# A minibinder on the helical face of a MerR-type domain

The binder covers a helical patch, and the loop leading into it, on an HTH merR-type domain-containing protein from Actinomycetes. On this surface a histidine and a tyrosine lie among several arginines. The design is a 73-residue minibinder that meets the patch mainly through helix 2, helix 4 and the loop after helix 4.

Target sequence: MLEVKPQSKSGSTRSPSTTRDDRSDHPARREEASEHPPRRKRPREPLPAEGVTIAEAARRTGVSVHTLRYYERAGLVISAVDRTSGGRRRYRELDLKWVVICTKLRATGMPIRGIRRYAELVAAGPGNEAERLALLEAHRADVRARLAEIQENLTLIDHKIDVYRGSLAAGDADQLWAPTAR

Starting binder: GDEEILELVKNLDSDEAKDKIIDKIIDEDDPKEIIKAAISAGATEEELFKLVDFFKELGFTEMKQFLFQQLSQ

This is the structural model for those sequences.
Amino acid sequence: MLEVKPQSKSGSTRSPSTTRDDRSDHPARREEASEHPPRRKRPREPLPAEGVTIAEAARRTGVSVHTLRYYERAGLVISAVDRTSGGRRRYRELDLKWVVICTKLRATGMPIRGIRRYAELVAAGPGNEAERLALLEAHRADVRARLAEIQENLTLIDHKIDVYRGSLAAGDADQLWAPTAR
Amino acid sequence: GDEEILELVKNLDSDEAKDKIIDKIIDEDDPKEIIKAAISAGATEEELFKLVDFFKELGFTEMKQFLFQQLSQ
């Protein structure tokens, strides 16, 4: 019986106020996130007006060149990707933003047909935002259903763990999955 | 057919084979059919894992689980 109620005796001190000595400064500096430069990523370089190559687009978006080719061939784009007079694909800032969004939607498990439909609605321009919302809401319901399944699976694993813990404590763990005499 | 898919999978390091696999994903609308065809054609486990890794690169994230299900029957 291990009810892990937090009864830890932290007979250690709760003498809190010593930190006031450090805070002779003014509160605006407590959110140092606003004073500090963003540490997340280096600033992205500006895009040329004519866009970037597929190799550079892959580097900037974090997907492979083959992924970008797949997106184009599968219709997972919001516009035809512009080409130079020499026929090379050029990715502009809006194209790169879309690649990132498309990749994130795929990571949520959104079906390709749904992402293609969403791309079509975006490409069609303003006026269909309620339809875009409905697509996203339907996908949210699917994601919630998968979350519920994972929670049920976790419950099963917790029960199996409890069985093994009890059997190990009782010294009869070698009985688990033992064949019956009959 | 399945023999064509096996040839593409055996040459998967090449850009040409990758592009043809992409064309087949688009035609079938489902990479799972390509995995089943490669198994049926006798692809080795190493070849099948390379195929699954390529599908993962393209964003098809559940293909490894699918492969294990297929191999376990």

All structures and outcomes here are computed predictions, with no assay behind them. Each trial is made on the current lead, initially the starting binder, and compared with it.

## The end of helix 4 and the loops

Trial 1 is E57K+F60V. Binder E57, in helix 4, rests against target S64 and hydrogen-bonds to it, with a backbone hydrogen bond to T67 as well. Binder F60, in the following loop, lies against target Y70. Applied to this binder, the pair is predicted to be strongly detrimental to binding. The variant has no reliable placement, so its contacts are unknown. Reversing a charge near an arginine-rich surface and shrinking an aromatic side chain could each be costly.

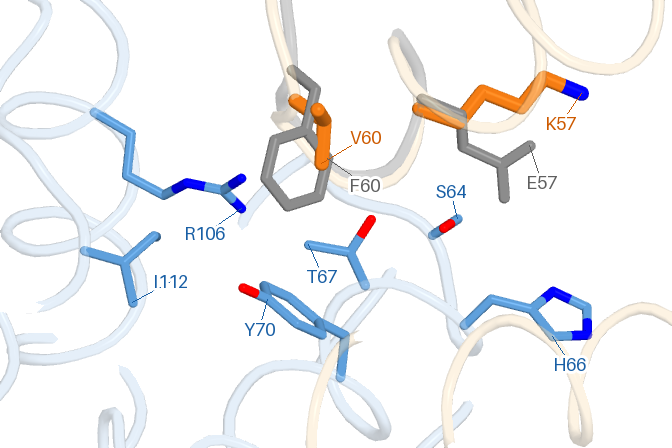
E57K+F60V overlaid on the lead's pose near target S64, H66, T67 and Y70, with old side chains gray, new ones orange and target residues blue. Dashes in these pictures mark polar contacts in a single prediction; a bond that most other predictions lack is treated as absent in the text.

Trial 2, E57P+F60M, changes the same residues, the binder's partners for target S64 and Y70. Carrying these swaps, the binder is expected to bind far worse than the current lead. Its position on the target is again uncertain. Proline may distort helix 4, and methionine has no flat ring to offer Y70, but their effects cannot be separated.

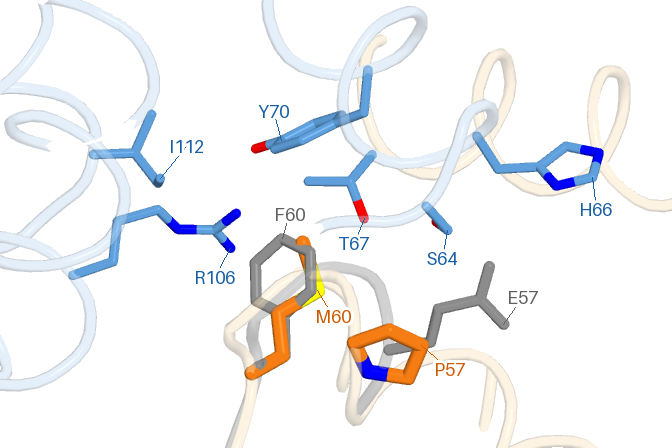
E57P+F60M overlaid on the lead's pose near target S64, H66, T67 and Y70.

Trial 3 is D29N+F60L. Binder D29, in the loop after helix 2, has no consistent target partner, while F60 touches target Y70. What the pair does, in the prediction, is sharply reduce binding. No trustworthy pose emerges. Leucine keeps position 60 hydrophobic, so that property may not be enough, although the lost charge at 29 could also matter.

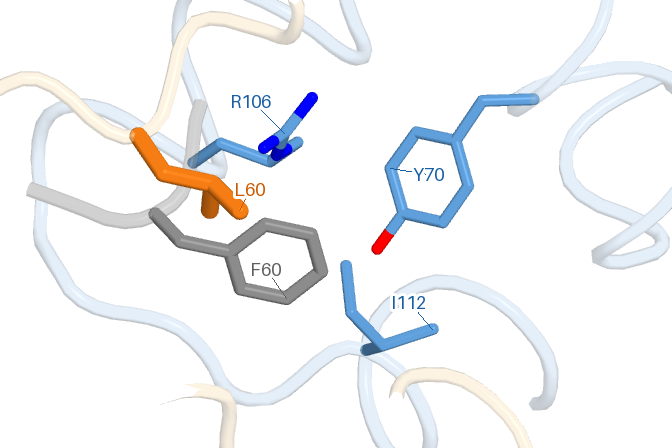
F60L beside target Y70, R106 and I112.

## Helix 2 and its neighbors around H66, Y70 and R73

Trial 4 is D19Q. Binder D19, in helix 2, forms salt bridges with target R69 and R73 and a backbone hydrogen bond with R73. The swap is predicted to be detrimental to binding. Q19 hydrogen-bonds to R73 but loses the salt bridges, and a new one between binder D29 and target R116 does not make up the difference. A neutral amide probably suits these arginines less well than a carboxylate.

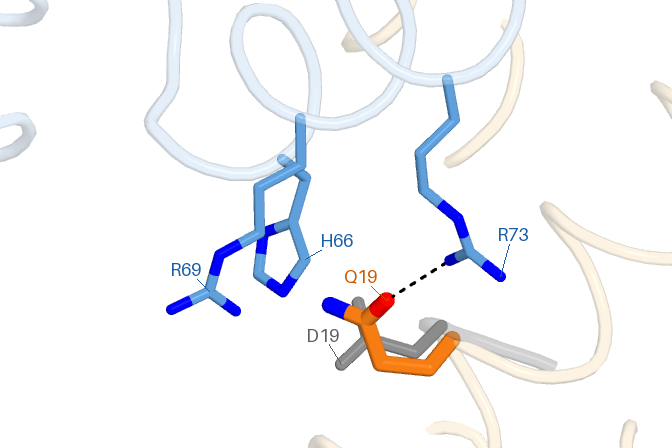
D19Q beside target H66, R69 and R73.

Trial 5, D19N+F54Y, replaces the same arginine-binding aspartate along with binder F54, which leans on target H66 from helix 4. This variant is modelled to bind far worse than the current lead, and it cannot be placed with confidence. Losing the charge at 19 plausibly contributes, as in trial 4, but the added hydroxyl at 54 may have its own cost.

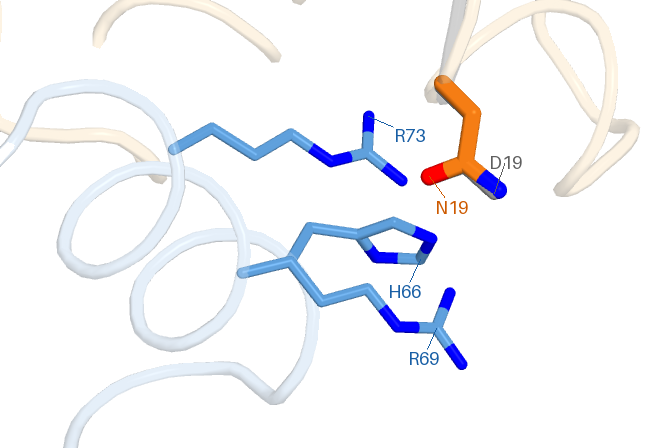
D19N overlaid on the lead's pose near target H66, R69 and R73.

Trial 6 is D29Q+F60Y. In the lead, binder D29 still lacks a steady partner and F60 sits against target Y70. Together the swaps greatly reduce predicted binding. Without a dependable pose, contacts offer no explanation. Tyrosine retains the ring, which leaves its hydroxyl, the change at 29, or both as possible causes.

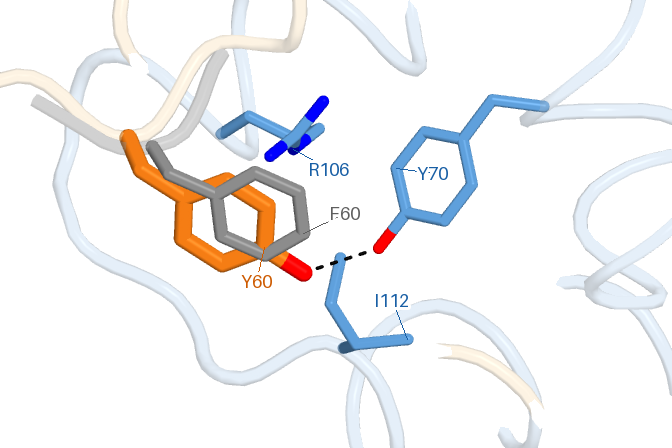
F60Y beside target Y70, R106 and I112.

Trial 7 is I25L, at a helix 2 position that only grazes target Y70. Applied to this binder, the swap is predicted to be beneficial for binding. L25 now sits properly against Y70. Leucine has the same size as isoleucine but branches farther from the backbone, which probably brings its bulk within reach of the ring. This variant becomes the current lead.

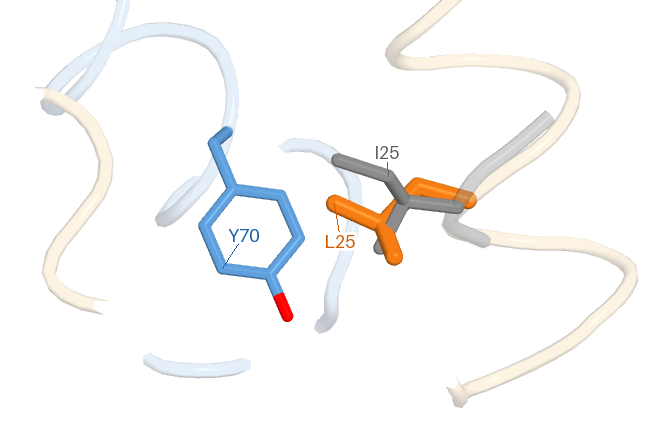
I25L beside target Y70.

Trial 8 is L58R. Binder L58, in helix 4, touches target H66 and makes a backbone hydrogen bond with R106. Carrying arginine here, the binder is expected to bind worse than the current lead. R58 keeps those contacts and reaches Y70, and binder D29 gains contacts with target I112 and R113. However, binder K18 leaves H66, D19 loses its salt bridge to R69, and I26 leaves Y70. The long, charged side chain seems to shift helix 2 out of its preferred fit.

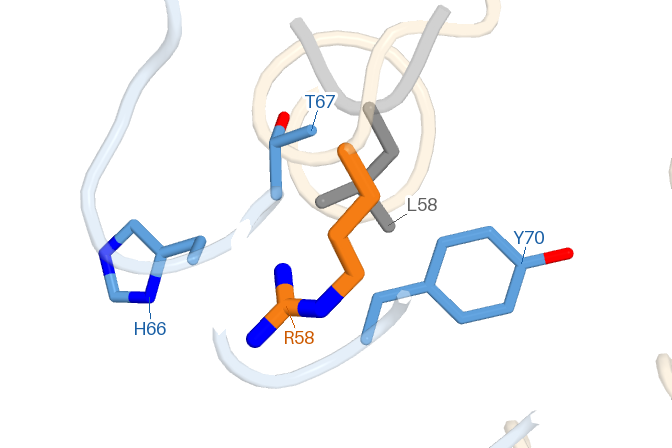
L58R beside target H66, T67 and Y70.

Trial 9 is I26V+F49L. Binder I26, in helix 2, lies against target Y70, R73 and A74, while F49, in helix 4, has no lasting target contact. What the pair does is boost predicted binding. V26 keeps the same partners and L49 still has none, so the contacts do not explain the gain. A closer fit at 26 or a change in the binder's own packing at 49 is possible. Both swaps carry forward.

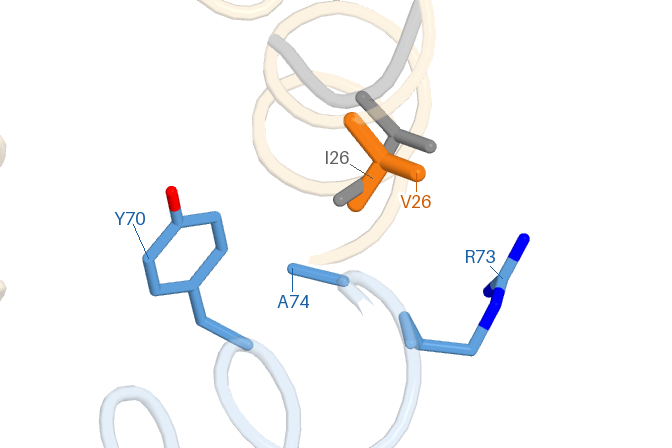
I26V beside target Y70, R73 and A74.

Trial 10 is V26A+G59E. Binder V26 touches target Y70, R73 and A74, and G59, in the loop after helix 4, just brushes R106. The pair is predicted to benefit binding. A26 gives up Y70 but keeps R73 and A74, and binder I22 gains contact with target R69. E59 makes only glancing contact with G62, V63, T67 and R106. Alanine may let helix 2 settle closer, or the added negative charge may suit the basic surface, but neither swap is tested alone. Both join the current lead.

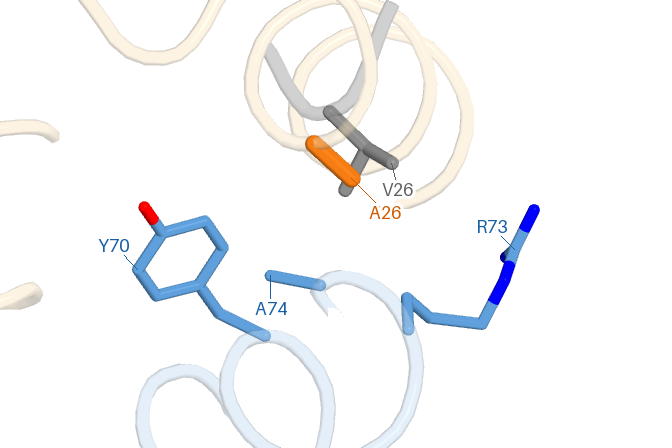
V26A beside target Y70, R73 and A74.

## The contacts around Y70, R73 and S64

Trial 11 is F60Y by itself. In the current lead, binder F60 nestles against target Y70 and I112. This variant is computed to bind worse than the lead. Y60 stays against Y70 and hydrogen-bonds to it, but loses I112. Binder E28 gains a salt bridge to target R116 as D29 loses its own, and E59 reaches T103. Binder D15 also loses its hydrogen bond to H66, and I22 leaves R69. Accommodating the hydroxyl appears to cost more across the interface than its hydrogen bond returns.

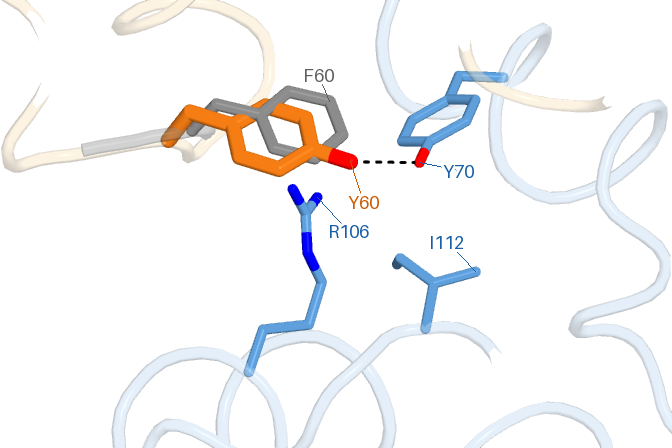
F60Y beside target Y70, R106 and I112.

Trial 12 is I22Q. Binder I22, in helix 2, fits among target H66, R69, Y70 and R73. The swap drastically reduces predicted binding and leaves no credible pose. A polar amide is probably a poor replacement for a hydrophobic side chain enclosed by rings and arginine stems.

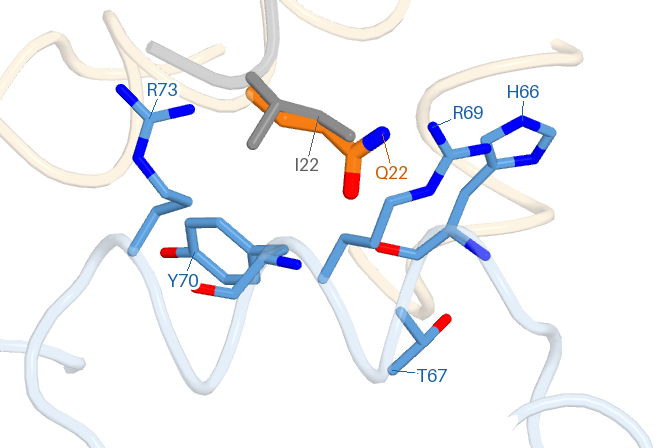
I22Q overlaid on the lead's pose near target H66, R69, Y70 and R73.

Trial 13 is D23W+F54I. Binder D23, in helix 2, lies along target R73 and forms a salt bridge with it, while F54 touches H66. These swaps are predicted to be highly detrimental to binding. The model cannot settle on a placement. The lost salt bridge, the bulk of tryptophan and the missing ring at 54 are all candidate causes.

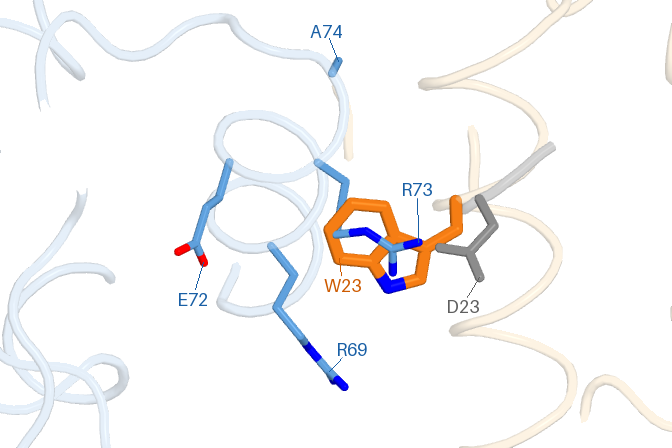
D23W overlaid on the lead's pose near target R69, E72, R73 and A74.

Trial 14 is E57M. Binder E57 now touches and hydrogen-bonds to both target S64 and H66, and keeps its backbone bond with T67. Carrying methionine, the binder is expected to bind worse than the current lead. M57 preserves the close contact and the backbone bond, but the hydrogen bonds to S64 and H66 disappear, as does binder D15's bond to H66. Filling the space seems insufficient without the carboxylate.

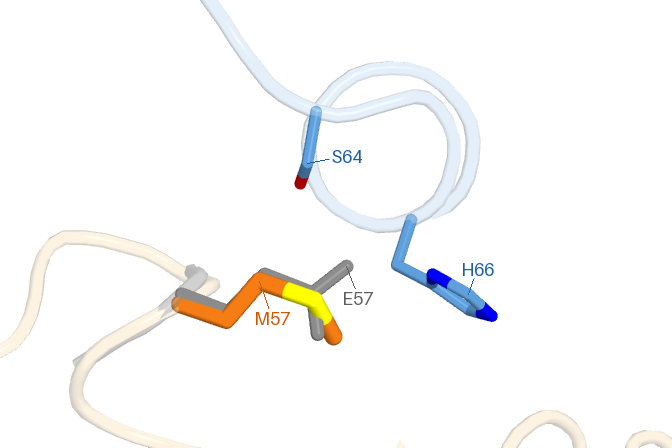
E57M beside target S64 and H66.

Trial 15, E57V+E59R, replaces that same hydrogen-bonding glutamate and binder E59, which skims target G62, V63, T67 and R106. What the pair does, in the model, is severely reduce binding. No reliable pose results. Valine cannot reproduce glutamate's hydrogen bonds, and arginine may be repelled by target R106, though the share of each is unknown.

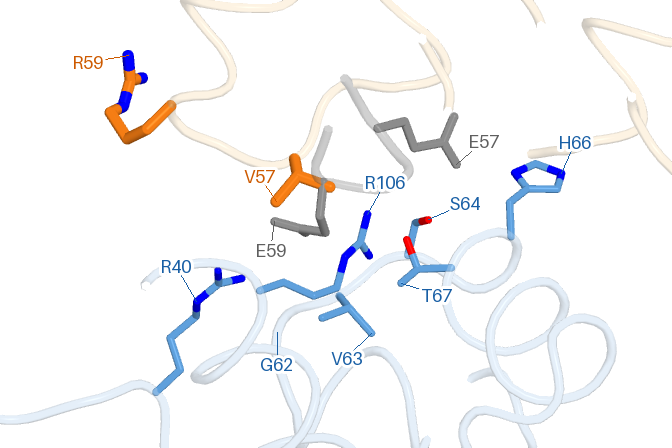
E57V+E59R overlaid on the lead's pose near target V63, S64, H66, T67 and R106.

## What this surface asks of a binder

The best design is the lead from trial 10, carrying I25L+I26A+F49L+G59E relative to the start. It is predicted to bind far better than the starting binder, with a confidently modelled interface.

Final binder: GDEEILELVKNLDSDEAKDKIIDKLADEDDPKEIIKAAISAGATEEELLKLVDFFKELEFTEMKQFLFQQLSQ

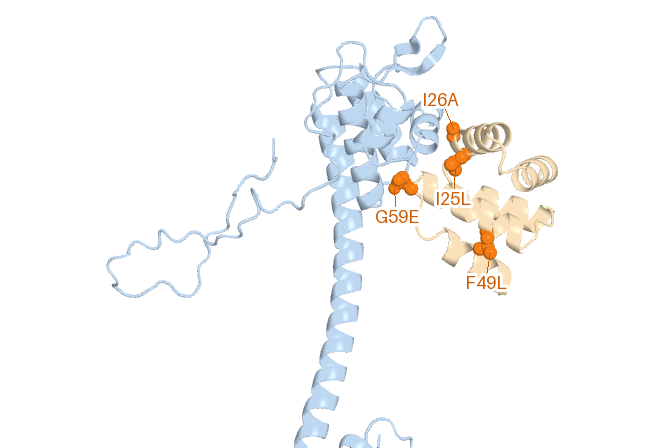
The final complex, with the target pale blue, the binder pale orange and side chains that differ from the start shown as orange spheres.

The predictions favor a hydrophobic center over target H66 and Y70. Single swaps support isoleucine at binder position 22, leucine at 25 and 58, and phenylalanine at 60, which also reaches target I112. Binder F54 and K18 help cover H66, though F54 is only changed in pairs and K18 is untested. A small side chain at 26 fits beside target R73 and A74, but its benefit cannot be separated from the swaps at 49 and 59.

Around that center, the predictions favor acidic side chains. The clearest cases are binder D19, paired with target R69, and E57, hydrogen-bonded to S64 and H66. Binder D15, D23 and D29 form salt bridges with target R69, R73 and R116 respectively, though their individual value is not isolated.

The changes the predictions disfavor are removing the carboxylate at 19 or 57 and putting polar or positively charged groups into the center at 22, 58 or 60. A new contact is of little use here if it comes at the expense of those already holding helix 2 against the target.